Fitting a nanobody to a bacterial CinA domain

How can one binder satisfy a strand's backbone, greasy side chains and charged arginines at once? That is the problem posed by this site on a bacterial CinA C-terminal domain-containing protein. The structures and binding outcomes here are computed, and none comes from an assay.

Target: MVKSGTLDVPPELLDRYGAVSEEVVSAMAEGVQRQFAVAAALAITGIAGPGGGTPEKPVGTVWLAARFGAETRALKRMFPGDRGEIRARSAQAALDLLRRLLANVP

Starting nanobody: EVQLVESGGGLVQPGGSLRLSCAASGVTFSDNAMGWFRQAPGKGREFVATHLIVDGGGRTNYADSVKGRFTISRDNAGNSVYLQMNSLRAEDTAVYYCLFIGFGGGDVILGVVYWGQGTQVTVSS

Numbering runs sequentially along each chain, without an antibody scheme. The binder's CDR3 loop lies along the target strand from Ala40 to Ile44, flanked by helices. Each mutant adds binder substitutions to the best design so far and is compared with it.

Mutant 1. Problem: Tell me whether tyrosine in place of Gly111, in CDR3, affects binding. Solution: It seems to: predicted binding weakens. Glycine's backbone hydrogen bond to target Leu42 gives way to packing against Leu42 and Ile44, and binder Gly106 and Ile109 lose target Arg87. The ring may crowd the loop.

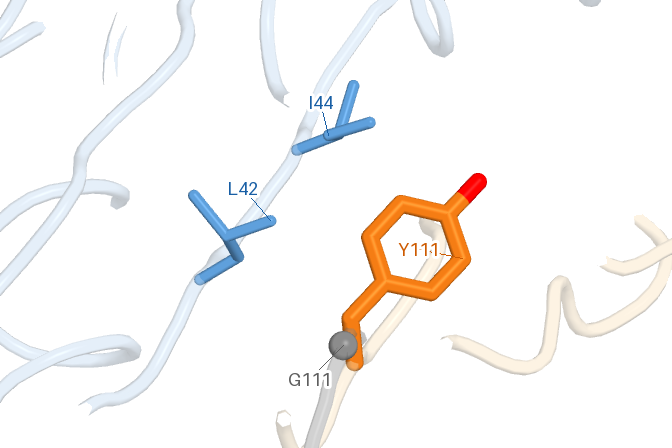
Tyrosine in place of Gly111 near target Leu42 and Ile44, with old side chains gray, new ones orange and target residues blue. Only one of the repeated predictions is pictured each time, with dashes for its possible hydrogen bonds; the text follows the consensus of the predictions, so the two can differ.

Mutant 2. Problem: Would you expect phenylalanine in place of Gly111, with isoleucine in place of neighboring Val112, to loosen the hold? Solution: Yes, the modelled hold loosens. Phe111 meets target Leu42, Ile44 and Ala94 but forfeits the backbone bond. Ile112 keeps target Phe36 and trades Val38 for Val32. Neither substitution's share is isolated here.

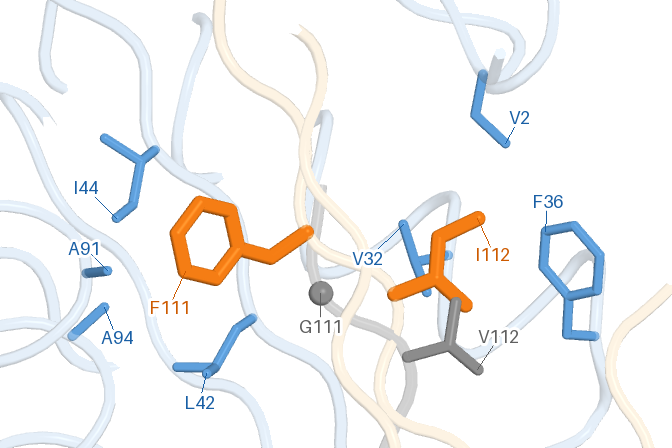
Phe111 and Ile112 near target Val32, Phe36, Leu42 and Ile44.

Mutant 3. Problem: Is binding impaired by tyrosine in place of Val54 in CDR2, glutamate in place of Ile109 and tryptophan in place of Gly111? Solution: Yes, severely, in the prediction. The binder shifts. Tyr54 leaves target Arg87 and Ala88 for Gly84, and Trp111 loses the Leu42 bond. Glu109 gives up Ile44 and forms salt bridges with target Arg83 and Arg87, which apparently cannot compensate.

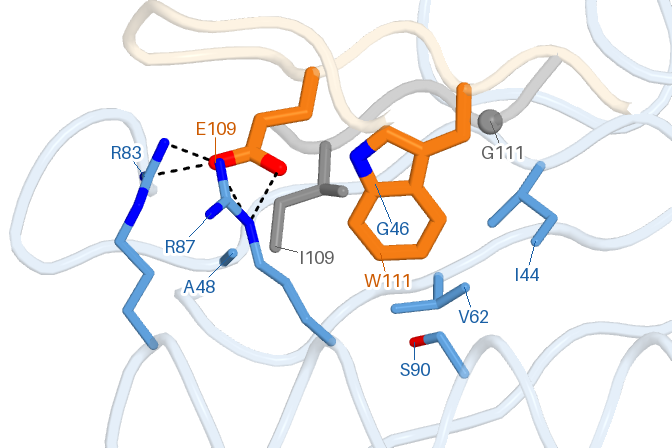
Glu109 and Trp111 near target Ile44, Arg83 and Arg87.

Mutant 4. Problem: For isoleucine in place of Val112 alone, which way does binding move? Solution: Upward: predicted binding improves, and the substitution is kept. Like valine, isoleucine rests on target Phe36 and Val38, and its extra carbon may fill this greasy patch better. Binder Leu52 also gains target Leu95.

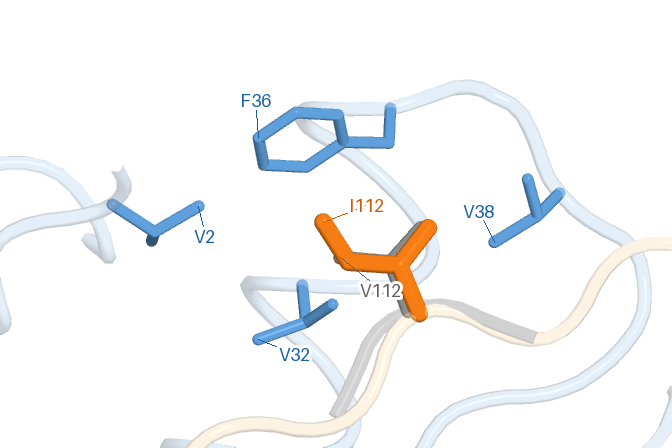
Ile112 near target Val32, Phe36 and Val38.

Mutant 5. Problem: Tell me whether arginine in place of Leu52 in CDR2, isoleucine in place of Leu110 and leucine in place of Gly111 affect binding. Solution: They seem to: computed binding weakens greatly. Arg52 brings charge to target Ala88 and Ala91, abandoning Gln92 and Leu95. Ile110 leaves target Leu7, Val32 and Ala43 for the chain's start, and Leu111 loses the Leu42 bond. Any of these could contribute.

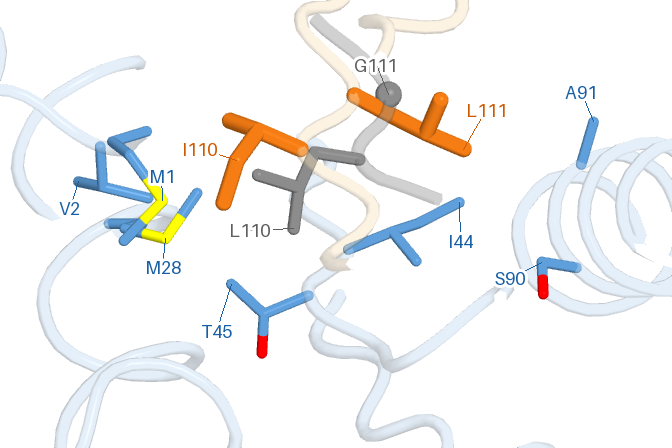
Ile110 and Leu111 near target Met1, Val2 and Ile44.

Mutant 6. Problem: Would you expect phenylalanine in place of Leu52, with alanine in place of Val113 in CDR3, to loosen the hold? Solution: Yes, the predicted hold is far looser. In a shifted pose, Phe52 trades target Gln92 and Leu95 for Arg87 and Ala88. Position 113 moves its backbone bond from target Ala40 to Leu42 and loses Leu98. The two effects cannot be separated.

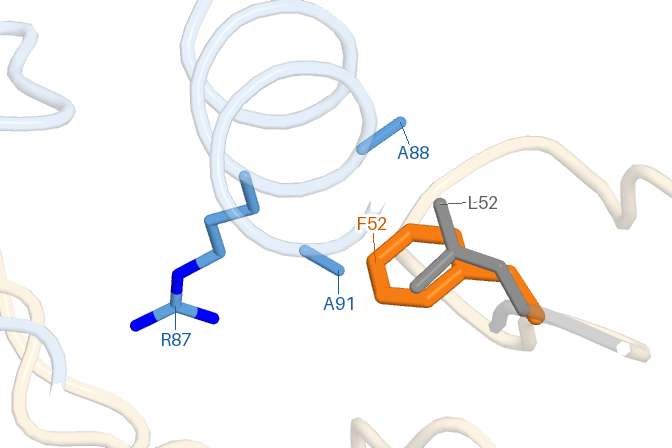
Phe52 near target Arg87, Ala88 and Ala91.

Mutant 7. Problem: Is binding impaired by lysine in place of Leu52? Solution: Yes, it is predicted to suffer. Lysine hydrogen-bonds to target Gln92 but gives up Leu95. The binder moves, and its Asp55 leaves target Arg87 and approaches the like-charged Asp82. This helix face probably suits leucine's compact, nonpolar shape better.

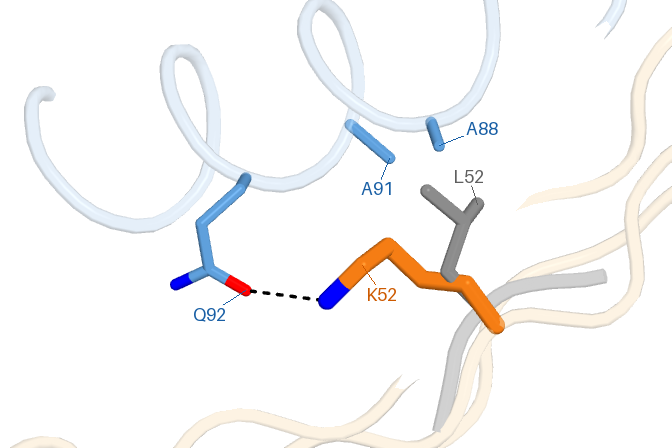
Lys52 near target Ala88, Ala91 and Gln92.

Mutant 8. Problem: With serine in place of Gly104 and isoleucine in place of Leu110, both in CDR3, which way does binding move? Solution: Upward: modelled binding improves, and both are kept. Position 104 has no lasting target contact before or after. Position 110 retains target Val2 and Val32 while exchanging Leu7 and Ala43 for Phe36. A better fit or a stiffer loop might be responsible.

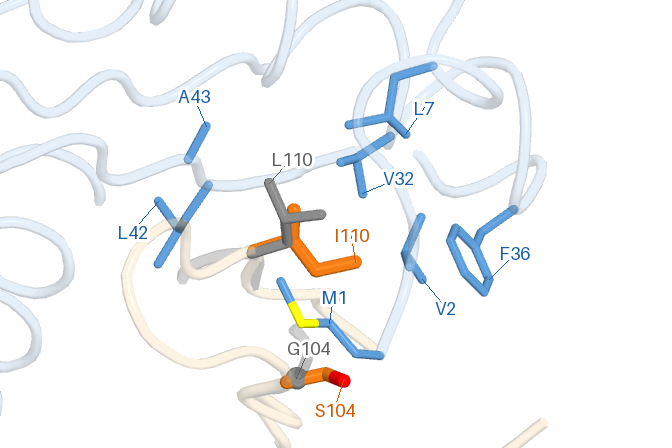
Ser104 and Ile110, with target Val2, Val32 and Phe36.

Mutant 9. Problem: Tell me whether serine in place of Ala33 in CDR1, alanine in place of Val108 and isoleucine in place of Gly111 affect binding. Solution: They seem to: predicted binding falls steeply. Position 33 still only grazes target Leu95, but Ala108 loses Met28 and Thr45, and Ile111 replaces the Leu42 bond with packing. The pose changes and binder Ile110 leaves target Val32 and Phe36, suggesting a poorly seated loop.

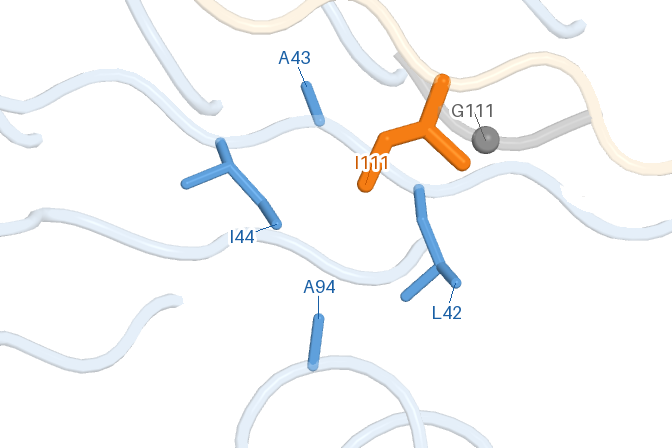
Ile111 near target Leu42 and Ile44.

Mutant 10. Problem: Would you expect methionine in place of Ile109, in CDR3, to loosen the hold? Solution: No, the computed hold is about the same. Methionine loses the backbone bond to target Ile44 but still leans on it and reaches Arg87, perhaps an even trade. Isoleucine stays.

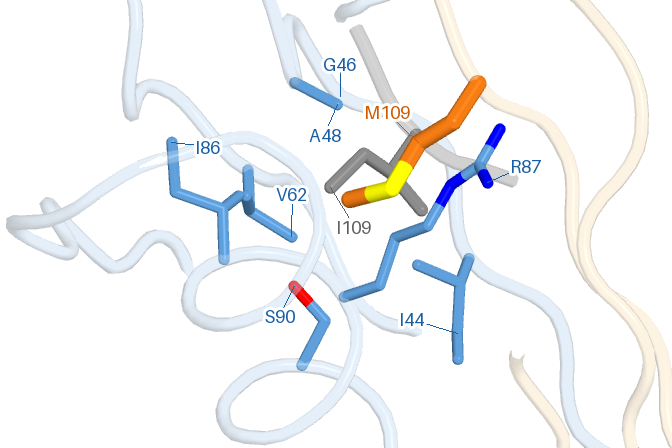
Met109 near target Ile44 and Arg87.

Mutant 11. Problem: Is binding impaired by phenylalanine in place of Gly111 alone? Solution: Yes, heavily, in the model. The bond to target Leu42 survives, and the ring touches Leu42, Ile44 and Ala91. However, binder Ile101 and Phe103 both lose Leu42, so the ring probably displaces useful neighbors.

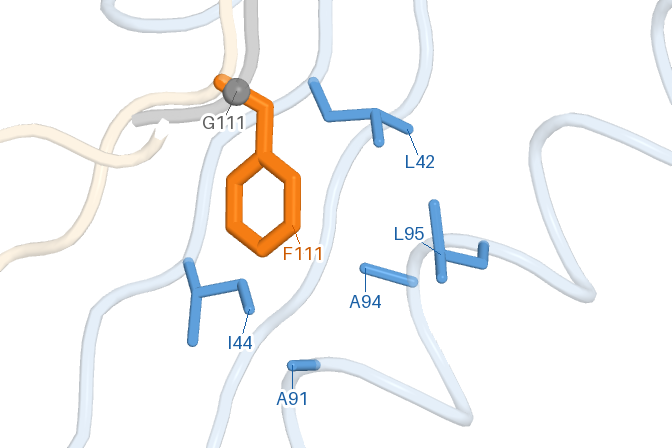
Phe111 near target Leu42, Ile44 and Ala91.

Mutant 12. Problem: With tryptophan in place of Gly105, lysine in place of Asp107 and serine in place of Ile112, all in CDR3, which way does binding move? Solution: Downward: predicted binding deteriorates sharply. Trp105 lies against target Arg87 without glycine's backbone bond, and the charge reversal at 107 removes the salt bridge to Arg83. Small, polar Ser112 scarcely reaches the target's Phe36 patch. Each loss plausibly matters.

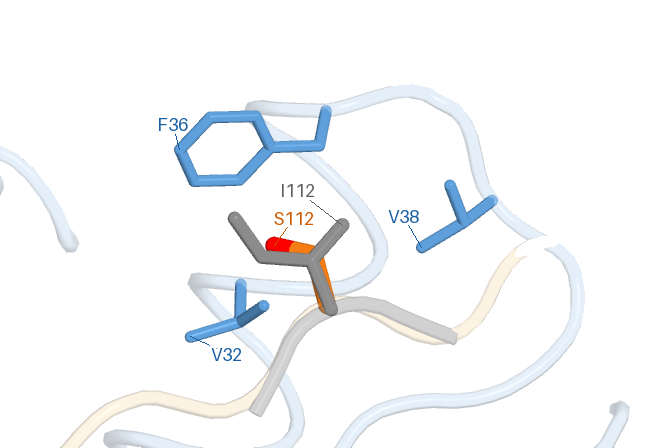
Ser112 near target Val32, Phe36 and Val38.

Mutant 13. Problem: Tell me whether leucine in place of Phe103, in CDR3, affects binding. Solution: It doesn't appear to in the prediction. Leucine loses target Leu42 and only brushes Ala91, so the ring's packing seems dispensable. Phenylalanine stays in the best design so far.

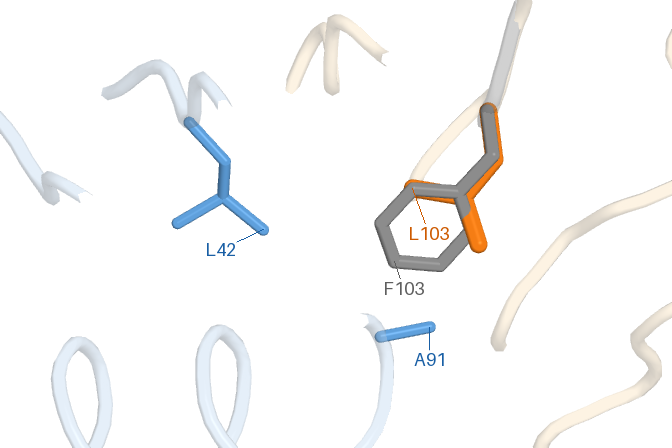
Leu103 with target Leu42 and Ala91.

Mutant 14. Problem: Would you expect methionine in place of Ile101, methionine in place of Ser104 and serine in place of Gly111, all in CDR3, to loosen the hold? Solution: Yes, the modelled hold loosens. As the binder shifts, Met101 leaves target Leu42 for Ile44, Ala91 and Leu95. Met104's backbone bonds to Arg87, and position 111's bond moves from Leu42 to Ile44. Binder Asp55 loses its salt bridge, but the contacts single out no cause.

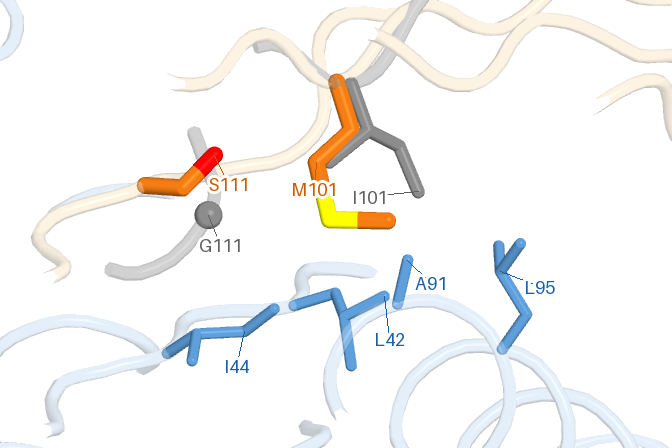
Met101 and Ser111 near target Leu42, Ile44, Ala91 and Leu95.

Mutant 15. Problem: Is binding impaired by tryptophan in place of Val113? Solution: Yes, predicted binding is far weaker. Tryptophan keeps target Ala40 and Leu98 and adds Leu102, but loses the backbone bond to Ala40. Its bulk probably pries the strands apart.

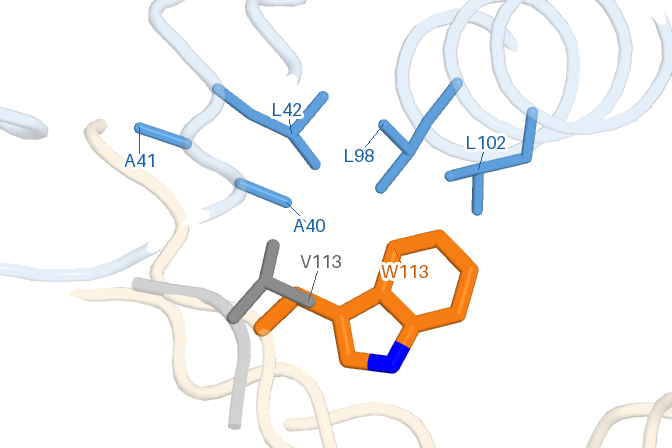
Trp113 near target Ala40, Leu98 and Leu102.

Mutant 16. Problem: With leucine in place of Phe103, threonine in place of Gly111 and alanine in place of Val113, which way does binding move? Solution: Upward: predicted binding improves, and all are kept. CDR3 slides two residues along the target strand, so Thr111 bonds to Ile44 instead of Leu42, and Ala113 to Leu42 instead of Ala40. Leu103 leaves target Leu42 and Ala91 to pack against and hydrogen-bond with Arg87. Similar slips accompany weaker predictions in mutants 6 and 14, so the gain may depend on this combination.

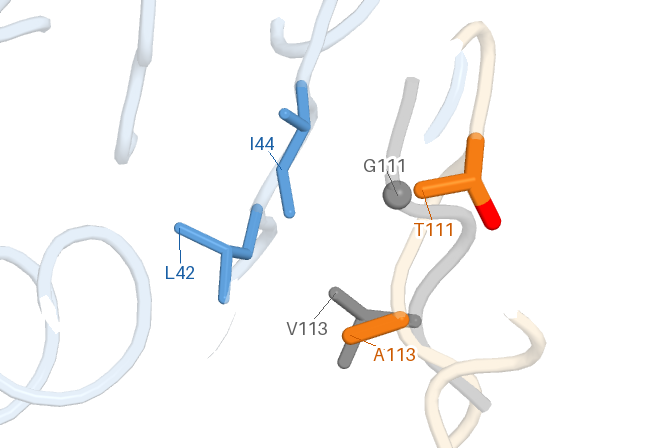
Thr111 and Ala113 near target Leu42 and Ile44.

Mutant 16 is the best design overall, predicted to bind far better than the start, with a confidently modelled interface. It carries Leu103, Ser104, Ile110, Thr111, Ile112 and Ala113.

Final nanobody: EVQLVESGGGLVQPGGSLRLSCAASGVTFSDNAMGWFRQAPGKGREFVATHLIVDGGGRTNYADSVKGRFTISRDNAGNSVYLQMNSLRAEDTAVYYCLFIGLSGGDVIITIAYWGQGTQVTVSS

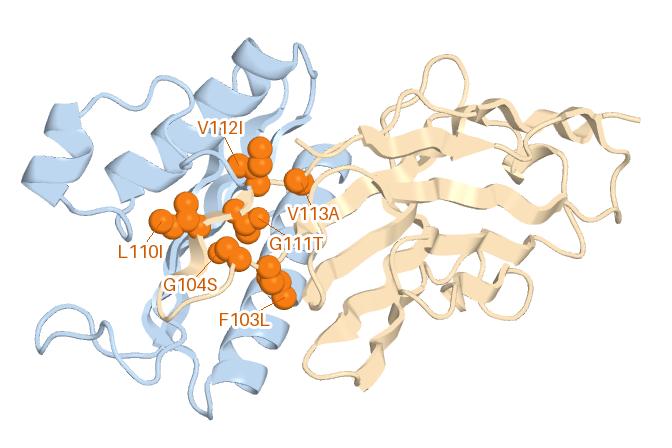
The final complex, target pale blue and binder pale orange, with side chains that differ from the start as orange spheres.

What does this target want? The predictions favor a CDR3 strand whose positions 109, 111 and 113 pair with the backbone of target Gly46, Ile44 and Leu42, with small side chains at 111 and 113, here threonine and alanine together. They favor nonpolar residues at 109, 110 and 112, the last an isoleucine against target Val32 and Phe36. Binder Leu52 suits the helix face at Ala88, Ala91 and Gln92, while framework Phe37 and Trp115 cover target Leu98. Polar partners complete the modelled interface: binder Asp31 for Arg87, Arg59 for Glu85, and Asp107 for the target loop from Ala48 to Gly51. The predictions disfavor aromatic rings at 111, tryptophan at 113 and positive charge at 52.